# Shaping a nanobody interface against FliT

FliT is a small helical chaperone involved in building the bacterial flagellum. The site considered here lies mostly on its helices, where hydrophobic side chains are interspersed with charged ones.

Target sequence: MNSSLISYYEAIEKASADMLDAARAGNWDHVIKLEGACVLLISQLKNAARGAALSSDEHQLKSRIMKRVLVNDAEIRHLAEPWLDDLDQILAGRNKTLH

Starting nanobody (VHH) sequence: EVQLVESGGGVVQPGGSLRLSCAASGFDSRVLGEYWYRQAAGIERELIASIGLLGFIEYVDSVKGRFTISRDNSENTMYLQMNSLRAEDTGLYYCAKRVLRRDPSTGRLYPAPEVWGQGTLVTVSS

The predicted pose of the binder on its target:
């Protein structure tokens, strides 16, 4: 299915957004399922794009989609910033063990 | 139980290059992301480069075009190639990795706290 490279980019964007929604809901098993689907779409896109040129409009859309995917990926990473909470628990345990 | 060890820091002149390594051991099953941070004296630690879950790479604007993150999966090692180094790049460089663990009691995946190396010092001086 090579009728439009844009359809691959749109599917990747949707999968990326769904991954972020799943991560926000704490459903990391679903995140990994969606990651697998996204990797497959990226592989299919690379094969479909061999020797193909994007129009100016398609290049702009690709750029916007890839930026959004990067932002979604970065936000999934930021959901882990509670390492400060883990540090607070460690410090509290140190105070408790002064016996 | 994942451990990270940075290496490759040192003293270099402005315009010079360094290649930092981050070797991982004690590995678990799934990596959410891999990161390089740096910290100059008196400043908060700054994320400068990352590889996300989908393998996409992001850089902070101040290093874009000069630094390149890469990974050797066979060696379980991440690299940071730093070119065109400037005095403001001086600092302690840390790698970090975020992983998923499976809770044996519920069977659910959850994000573990980030694992950090102890850092490698980069000094850019004339």
């Amino acid at each position: 299915m090579n009728s439009s490279l844009i359809s691959y980019y749109e599917a990747i964007e949707k999968a990326s957004a769904d991954m972020l929604d799943a991560a926000r809901a704490g459903n990391w098993d679903h995140v990994i399922k969606l990651e697998g689907a996204c990797v497959l779409l990226i592989s299919q896109l690379k094969n479909a794009a061999r020797g193909a040129a994007l129009s100016s409009d398609e290049h702009q859309l690709k750029s916007r989609i890839m930026k959004r995917v990067l932002v979604n990926d970065a936000e999934i990473r930021h959901l882990a910033e509670p390492w400060l909470d883990d540090l607070d628990q460690i410090l509290a345990g140190r105070n408790k063990t002064l016996h | 139980e994942v451990q990270l060890v940075e290496s490759g820091g040192g003293v270099v002149q402005p315009g010079g290059s360094l290649r930092l390594s981050c070797a991982a051991s004690g590995f678990d099953s799934r990596v959410l992301g891999e990161y390089w941070y740096r910290q100059a004296a008196g400043i908060e630690r700054e994320l400068i480069a990352s590889i996300g879950l989908l393998g996409f790479i992001e850089y902070v604007d101040s290093v874009k075009g000069r630094f390149t993150i890469s990974r050797d999966n066979s060696e379980n090692t991440m690299y940071l190639q730093m070119n065109s180094l400037r005095a403001e790049d001086t600092g302690l460089y840390y790698c970090a990795k975020r992983v998923l663990r499976r809770d044996p009691s519920t069977g659910r995946l959850y994000p573990a706290p980030e694992v950090w190396g102890q850092g490698t010092l980069v000094t850019v001086s004339s």

All structures and binding outcomes described here are computational predictions, and none has been measured. Each mutant is compared with the template, meaning the best design so far. Numbering is sequential along each chain and follows no antibody scheme. Target residues are labelled FliT, and all others belong to the nanobody, whose binding loops are CDR1, CDR2 and CDR3.

## Where the loops meet the helices

The first mutant is G52Y in CDR2, where the glycine only grazes FliT Asp73. It is expected to bind about as well as the starting design, which remains the template. The tyrosine rests against FliT Asp73 and the nanobody shifts, so a large ring can apparently be accommodated without adding much.

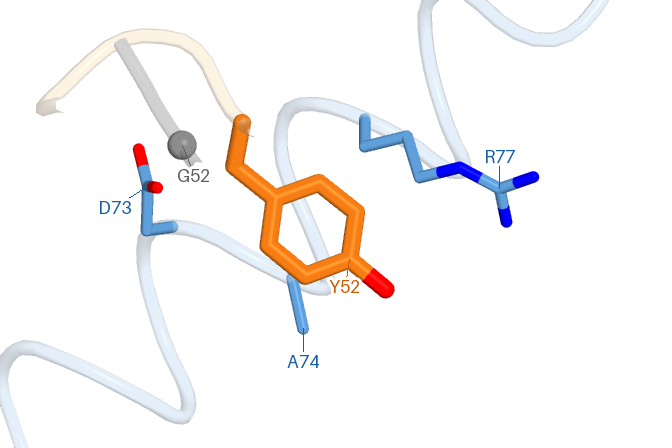
G52Y is shown with the old side chain in gray, the new one in orange, and FliT Asp73, Ala74 and Arg77 in blue. Only one of the repeated predictions is pictured each time, with dashes for its possible hydrogen bonds; the text counts only contacts that most of the models share.

L32I/A112V changes Leu32 in CDR1, which lies against FliT Trp28, and Ala112 in CDR3, which has no consistent partner. This mutant is expected to be a stronger binder and becomes the template. Ile32 lightly touches FliT Trp28, Ile32 and Ala80, while Val112 brushes FliT Ala80 and Pro82. The pose shifts, bringing Arg98 against FliT Glu81 and Leu109 against FliT Ile32. The benefit may come from this reseating, though neither substitution can be credited alone.

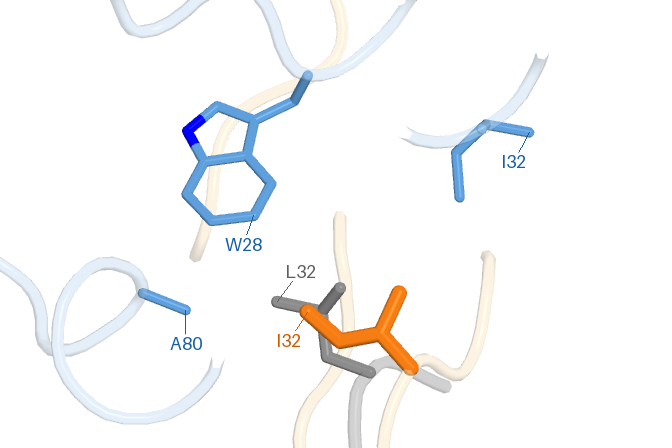
L32I is shown with FliT Trp28, Ile32 and Ala80.

## CDR3 and the hydrophobic residues of CDR2

P111L replaces a CDR3 proline that sits against FliT Trp28 and Ala80. The result is expected to be a much weaker binder. Leucine reaches the same partners, but the nanobody moves and Arg98 no longer packs against FliT Glu81. Proline's ring restricts the backbone, so it may hold a loop shape that leucine cannot.

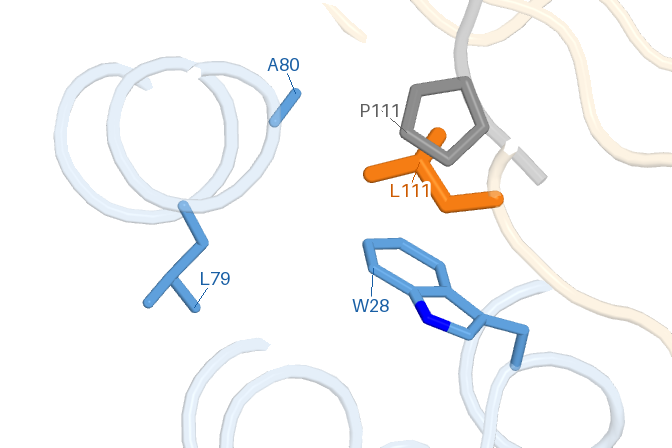
P111L appears beside FliT Trp28, Leu79 and Ala80.

L54R/L109V alters two leucines. Leu54 in CDR2 contacts FliT Met19, Glu35 and Cys38, while Leu109 in CDR3 covers FliT Trp28, Asp29 and Ile32 and makes a backbone hydrogen bond to that aspartate. A far weaker binder is expected. The mutant cannot be placed reliably on FliT, so its contacts are unknown. Burying arginine's charge could be costly, as could shortening residue 109, but the effects cannot be separated.

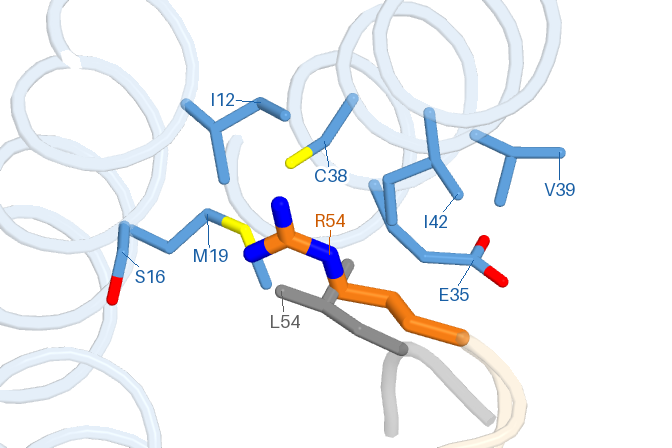
L54R is overlaid on the template's pose, among FliT Ile12, Ser16, Met19, Glu35, Cys38, Val39 and Ile42.

In L109N/P111I, both original CDR3 residues lean on FliT Trp28. This mutant is expected to be a much weaker binder. Ile111 still meets the tryptophan, but Asn109 only contacts and hydrogen-bonds to FliT Asp29. In the shifted pose, Arg102 loses its salt bridge to that aspartate, while Tyr37 gains a hydrogen bond to FliT Glu81 and Glu58 a salt bridge to FliT Arg77. The new polar contacts seem a poor exchange for hydrophobic coverage and the proline.

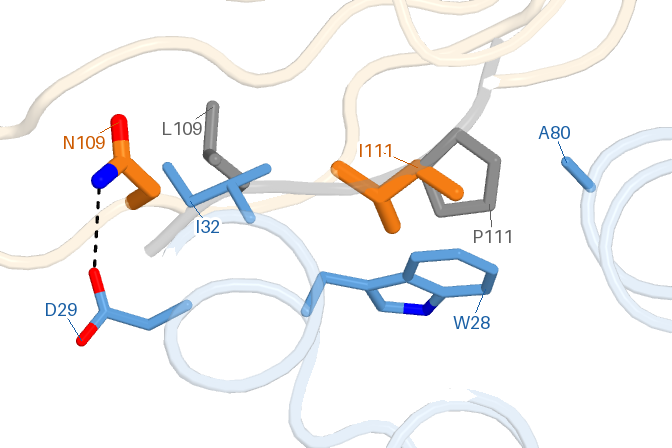
L109N/P111I is shown with FliT Trp28, Asp29, Ile32 and Ala80.

V112I enlarges the valine that skims FliT Ala80 and Pro82. Expected binding is essentially unchanged, and valine stays. Isoleucine makes the same faint contacts, suggesting that its extra carbon finds little to cover.

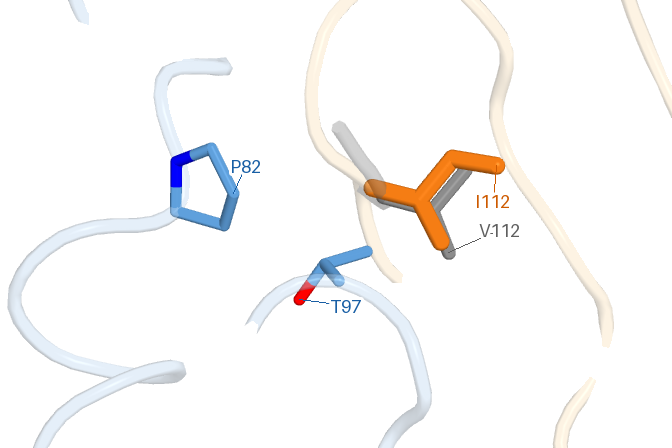
V112I appears with FliT Pro82 and Thr97.

L109D/P111V replaces the leucine over FliT Trp28, Asp29 and Ile32, together with the proline against FliT Trp28 and Ala80. The pair is expected to give a far weaker binder, and no dependable pose emerges. Repulsion between Asp109 and FliT Asp29 is one plausible cause, and loss of the proline's constraint is another.

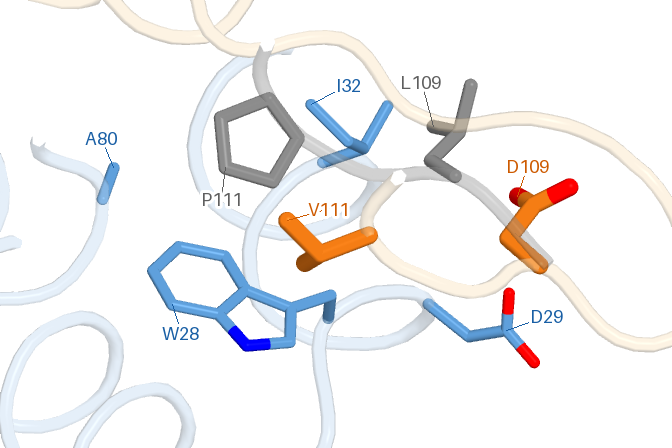
L109D/P111V is drawn with FliT Trp28, Asp29, Ile32 and Ala80.

G107H adds a side chain to a CDR3 glycine that just reaches FliT Asp29. The mutant is expected to be a comparable binder and is not kept. Histidine touches the aspartate just as lightly, probably because this position lies at the rim of the interface.

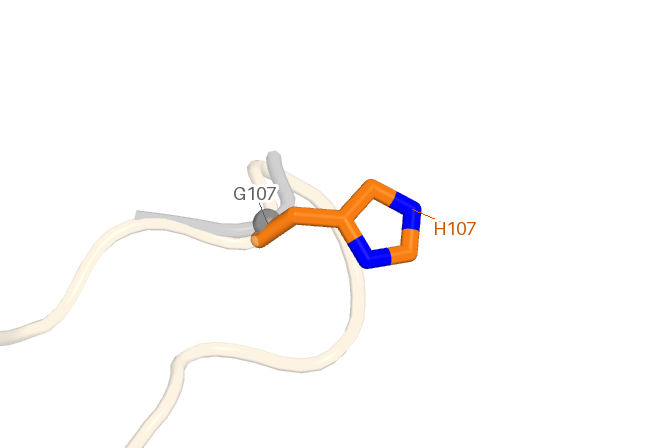
G107H is shown with no FliT residue close enough to draw.

L54I moves the branch point of the side chain contacting FliT Met19, Glu35 and Cys38. Neither a stronger nor a weaker binder is expected, so leucine remains. Isoleucine keeps all those partners, which suggests that this patch accepts either shape of a similarly sized hydrophobic residue.

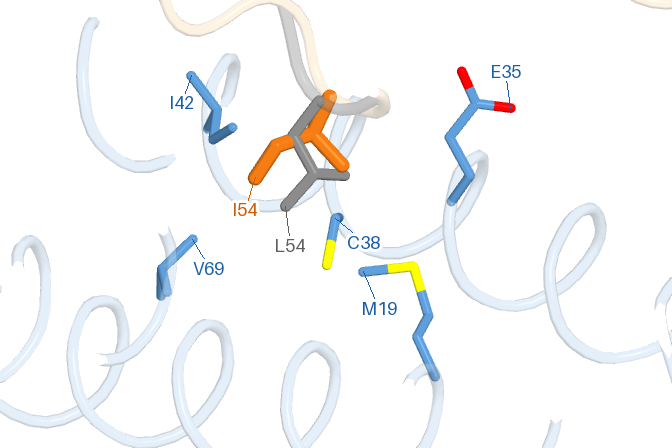
L54I sits among FliT Met19, Glu35, Cys38, Ile42 and Val69.

## Charged contacts and their surroundings

R98K changes a CDR3 arginine that lies against FliT Ala80 and Glu81, hydrogen-bonding to the backbone of the former and forming a salt bridge with the latter. The lysine mutant is expected to be a stronger binder and is carried forward as the template. Lys98 keeps the hydrogen bond and lies along FliT Arg77 and Ala80, without the salt bridge. Elsewhere, Leu54 gains a backbone hydrogen bond to FliT Asp73, and Pro111 reaches FliT Glu81. The slimmer lysine may let the loops settle more closely, outweighing the lost charge pair.

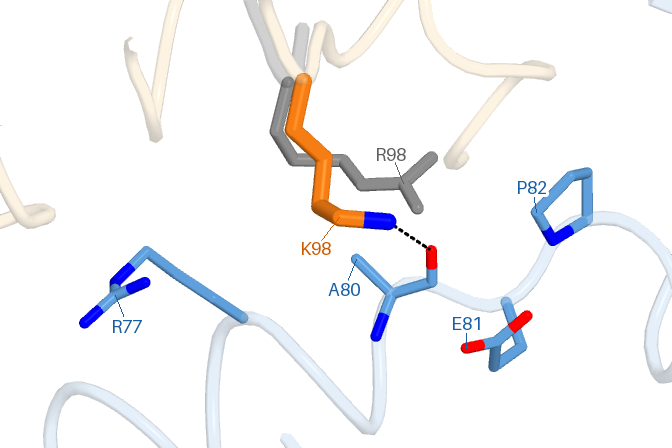
R98K is shown with FliT Arg77, Ala80, Glu81 and Pro82.

R30K makes the same exchange in CDR1, where the arginine rests on FliT Ile32. Binding is expected to stay about level, and the template keeps arginine. Lysine retains the contact and adds a salt bridge to FliT Glu35, whose attraction may be offset by the cost of drawing both charges away from water.

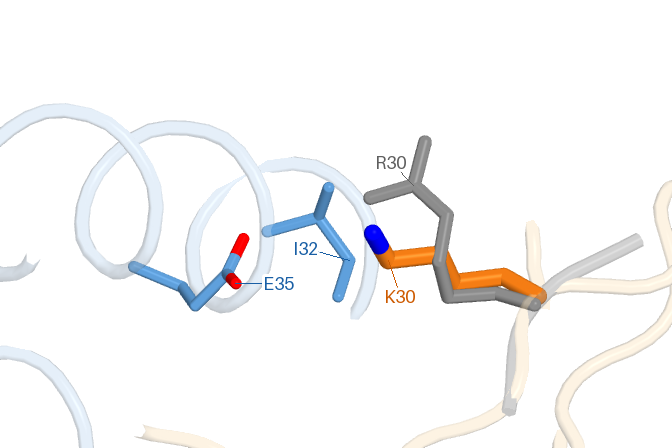
R30K appears beside FliT Ile32 and Glu35.

I57L alters a CDR2 residue with no lasting contact to FliT. An equivalent binder is expected, so the template stands. Leucine also stays clear of the target, which probably explains the indifference.

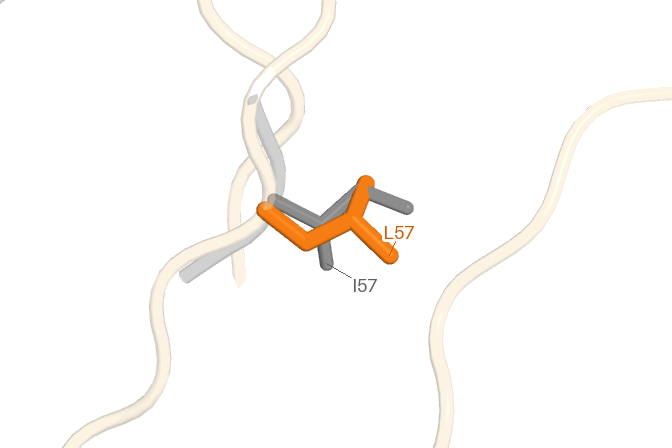
I57L is shown without FliT residues, as none is near enough.

G33Y/R108N changes Gly33 in CDR1, which brushes FliT Arg77, and Arg108 in CDR3, which brushes FliT Gly26 and Asp29. Together they are expected to make a much weaker binder. Asn108 only grazes FliT Asp29, but Tyr33 presses against FliT Asp73, Ile76 and Arg77, hydrogen-bonding to the aspartate and to the backbone there. Meanwhile, Leu54 loses its bond to FliT Asp73, Leu109 leaves FliT Ile32, and Pro111 leaves FliT Glu81. The ring may win local contacts at the expense of the wider fit, although R108N could also contribute.

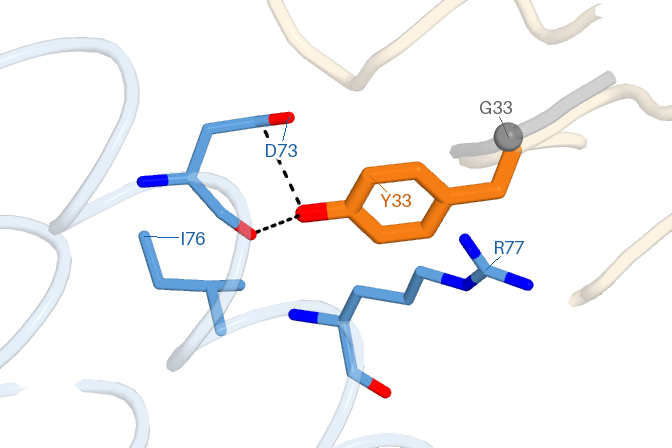
G33Y is drawn with FliT Asp73, Ile76 and Arg77.

S29F/R101L replaces Ser29 in CDR1 and Arg101 in CDR3, neither of which regularly meets FliT. The mutant is expected to bind much like the template and is set aside. Neither new side chain engages the target, so the added hydrophobic surface presumably goes unused.

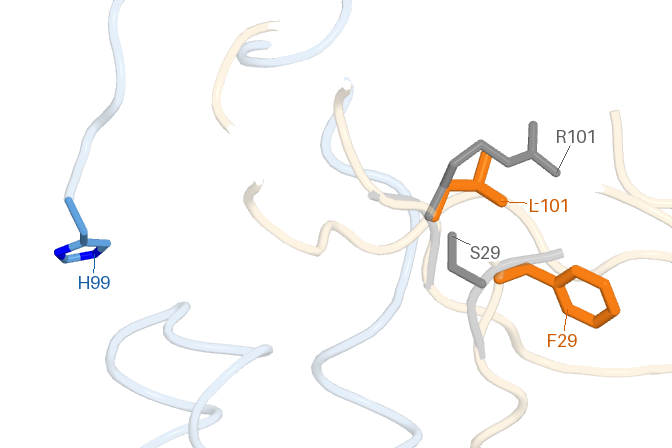
S29F/R101L is shown with FliT His99.

## From FliT Trp28 to FliT Asp73

L100I/P111S changes the CDR3 leucine against FliT Trp28 and Ile32, and the proline against FliT Trp28, Ala80 and Glu81. A weaker binder is expected. Ile100 keeps only the tryptophan contact, while Ser111 leaves that ring, touching FliT Ala80 and hydrogen-bonding to its backbone. Reduced hydrophobic coverage is a likely cost, and either substitution could be responsible.

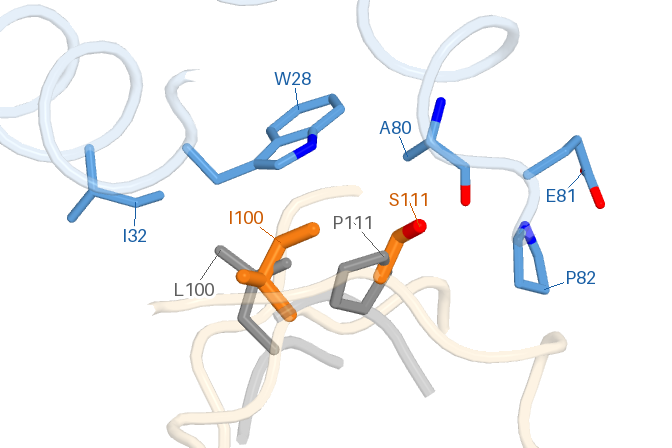
L100I/P111S appears with FliT Trp28, Ile32, Ala80, Glu81 and Pro82.

P111I, now on its own, replaces that same proline against FliT Trp28, Ala80 and Glu81. It is expected to be a far weaker binder. Isoleucine keeps the first two partners, but Tyr35 loses a hydrogen bond to FliT Arg77, Leu53 parts from FliT Ile76, and Pro113 from FliT Pro82. Such scattered losses support the idea that the proline helps position the whole binding surface.

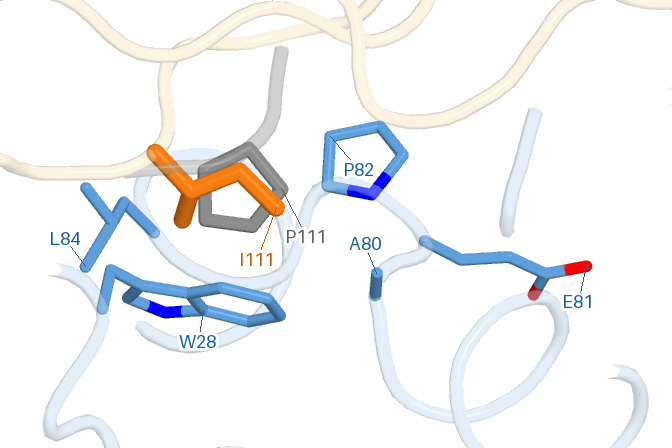
P111I is shown among FliT Trp28, Ala80, Glu81, Pro82 and Leu84.

I32V/R108H alters two light contacts: Ile32 with FliT Trp28, Ile32, Arg77 and Ala80, and Arg108 with FliT Gly26 and Asp29. This combination is expected to be a weaker binder. His108 hydrogen-bonds to FliT Asp29, but Val32 reaches only FliT Arg77 and Ala80. Lys98 also loses its hold on FliT Ala80, and Leu53 on FliT Ile76. Even lightly touching residues may influence seating, though which substitution matters is unresolved.

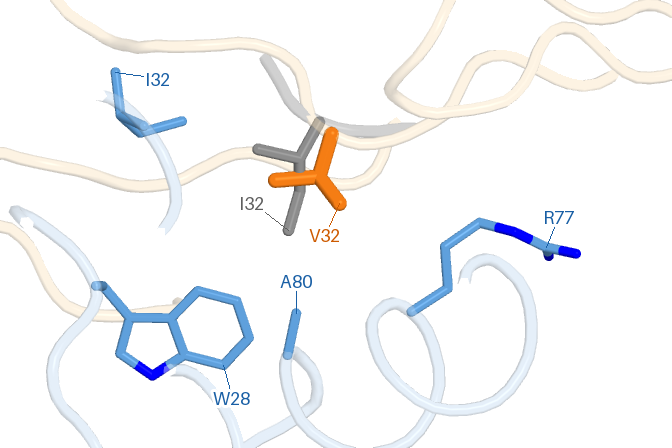
I32V is drawn with FliT Trp28, Ile32, Arg77 and Ala80.

G52D replaces the CDR2 glycine, which now grazes FliT Asp73 and Arg77. The expectation is a weaker binder. Asp52 contacts both residues, placing its negative charge beside that of FliT Asp73. Leu53 and Leu54 now pack against that aspartate but lose their backbone hydrogen bonds to it, and Leu53 leaves FliT Ile76. Since the larger tyrosine is tolerated here, albeit in an earlier template, charge is a likelier cause than size.

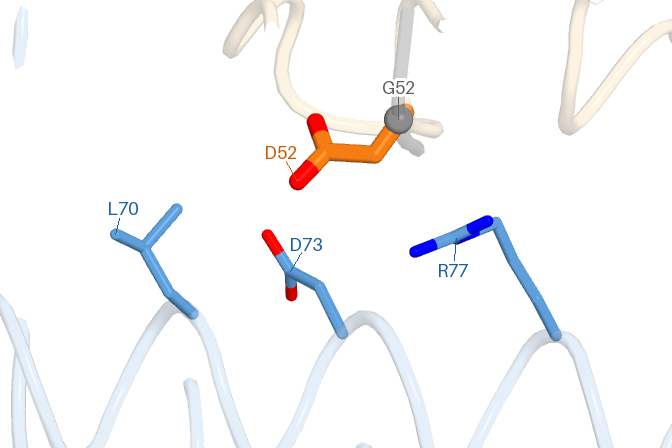
G52D appears beside FliT Leu70, Asp73 and Arg77.

## The interface as a whole

The best design carries L32I/R98K/A112V and is expected to be a much stronger binder than the starting nanobody.

Final sequence: EVQLVESGGGVVQPGGSLRLSCAASGFDSRVIGEYWYRQAAGIERELIASIGLLGFIEYVDSVKGRFTISRDNSENTMYLQMNSLRAEDTGLYYCAKKVLRRDPSTGRLYPVPEVWGQGTLVTVSS

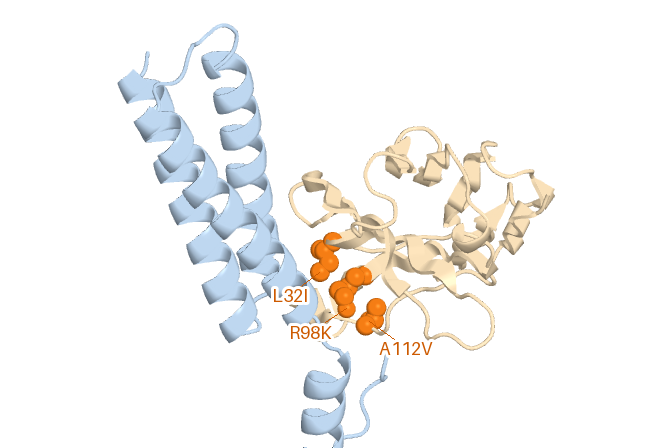
The final complex shows FliT in pale blue and the nanobody in pale orange, with the side chains of L32I/R98K/A112V as orange spheres.

The predictions favor a binder that covers two hydrophobic patches. In CDR3, Leu100, Leu109 and Pro111 gather around FliT Trp28, with the evidence clearest for proline at 111. In CDR2, Leu53 and a leucine or isoleucine at 54 cover FliT Met19, while Phe56, never varied, meets FliT Ile42, Met66, Val69 and Leu70.

Polar contacts complete the modelled fit: the CDR2 backbone bonds to FliT Asp73, Tyr35 to FliT Arg77, and Arg102 pairs with FliT Asp29. Lysine is favored over arginine at 98, and Ile32 and Val112 are favored as a pair.

The predictions argue against replacing Pro111 or placing a negative charge at 52. Charge at 54, shorter or polar residues at 109, bulk at 33 and replacement of Arg108 also look unfavorable, though each appears only alongside another substitution. Overall, they favor modest changes that preserve the fit across both patches over new local contacts that disturb it.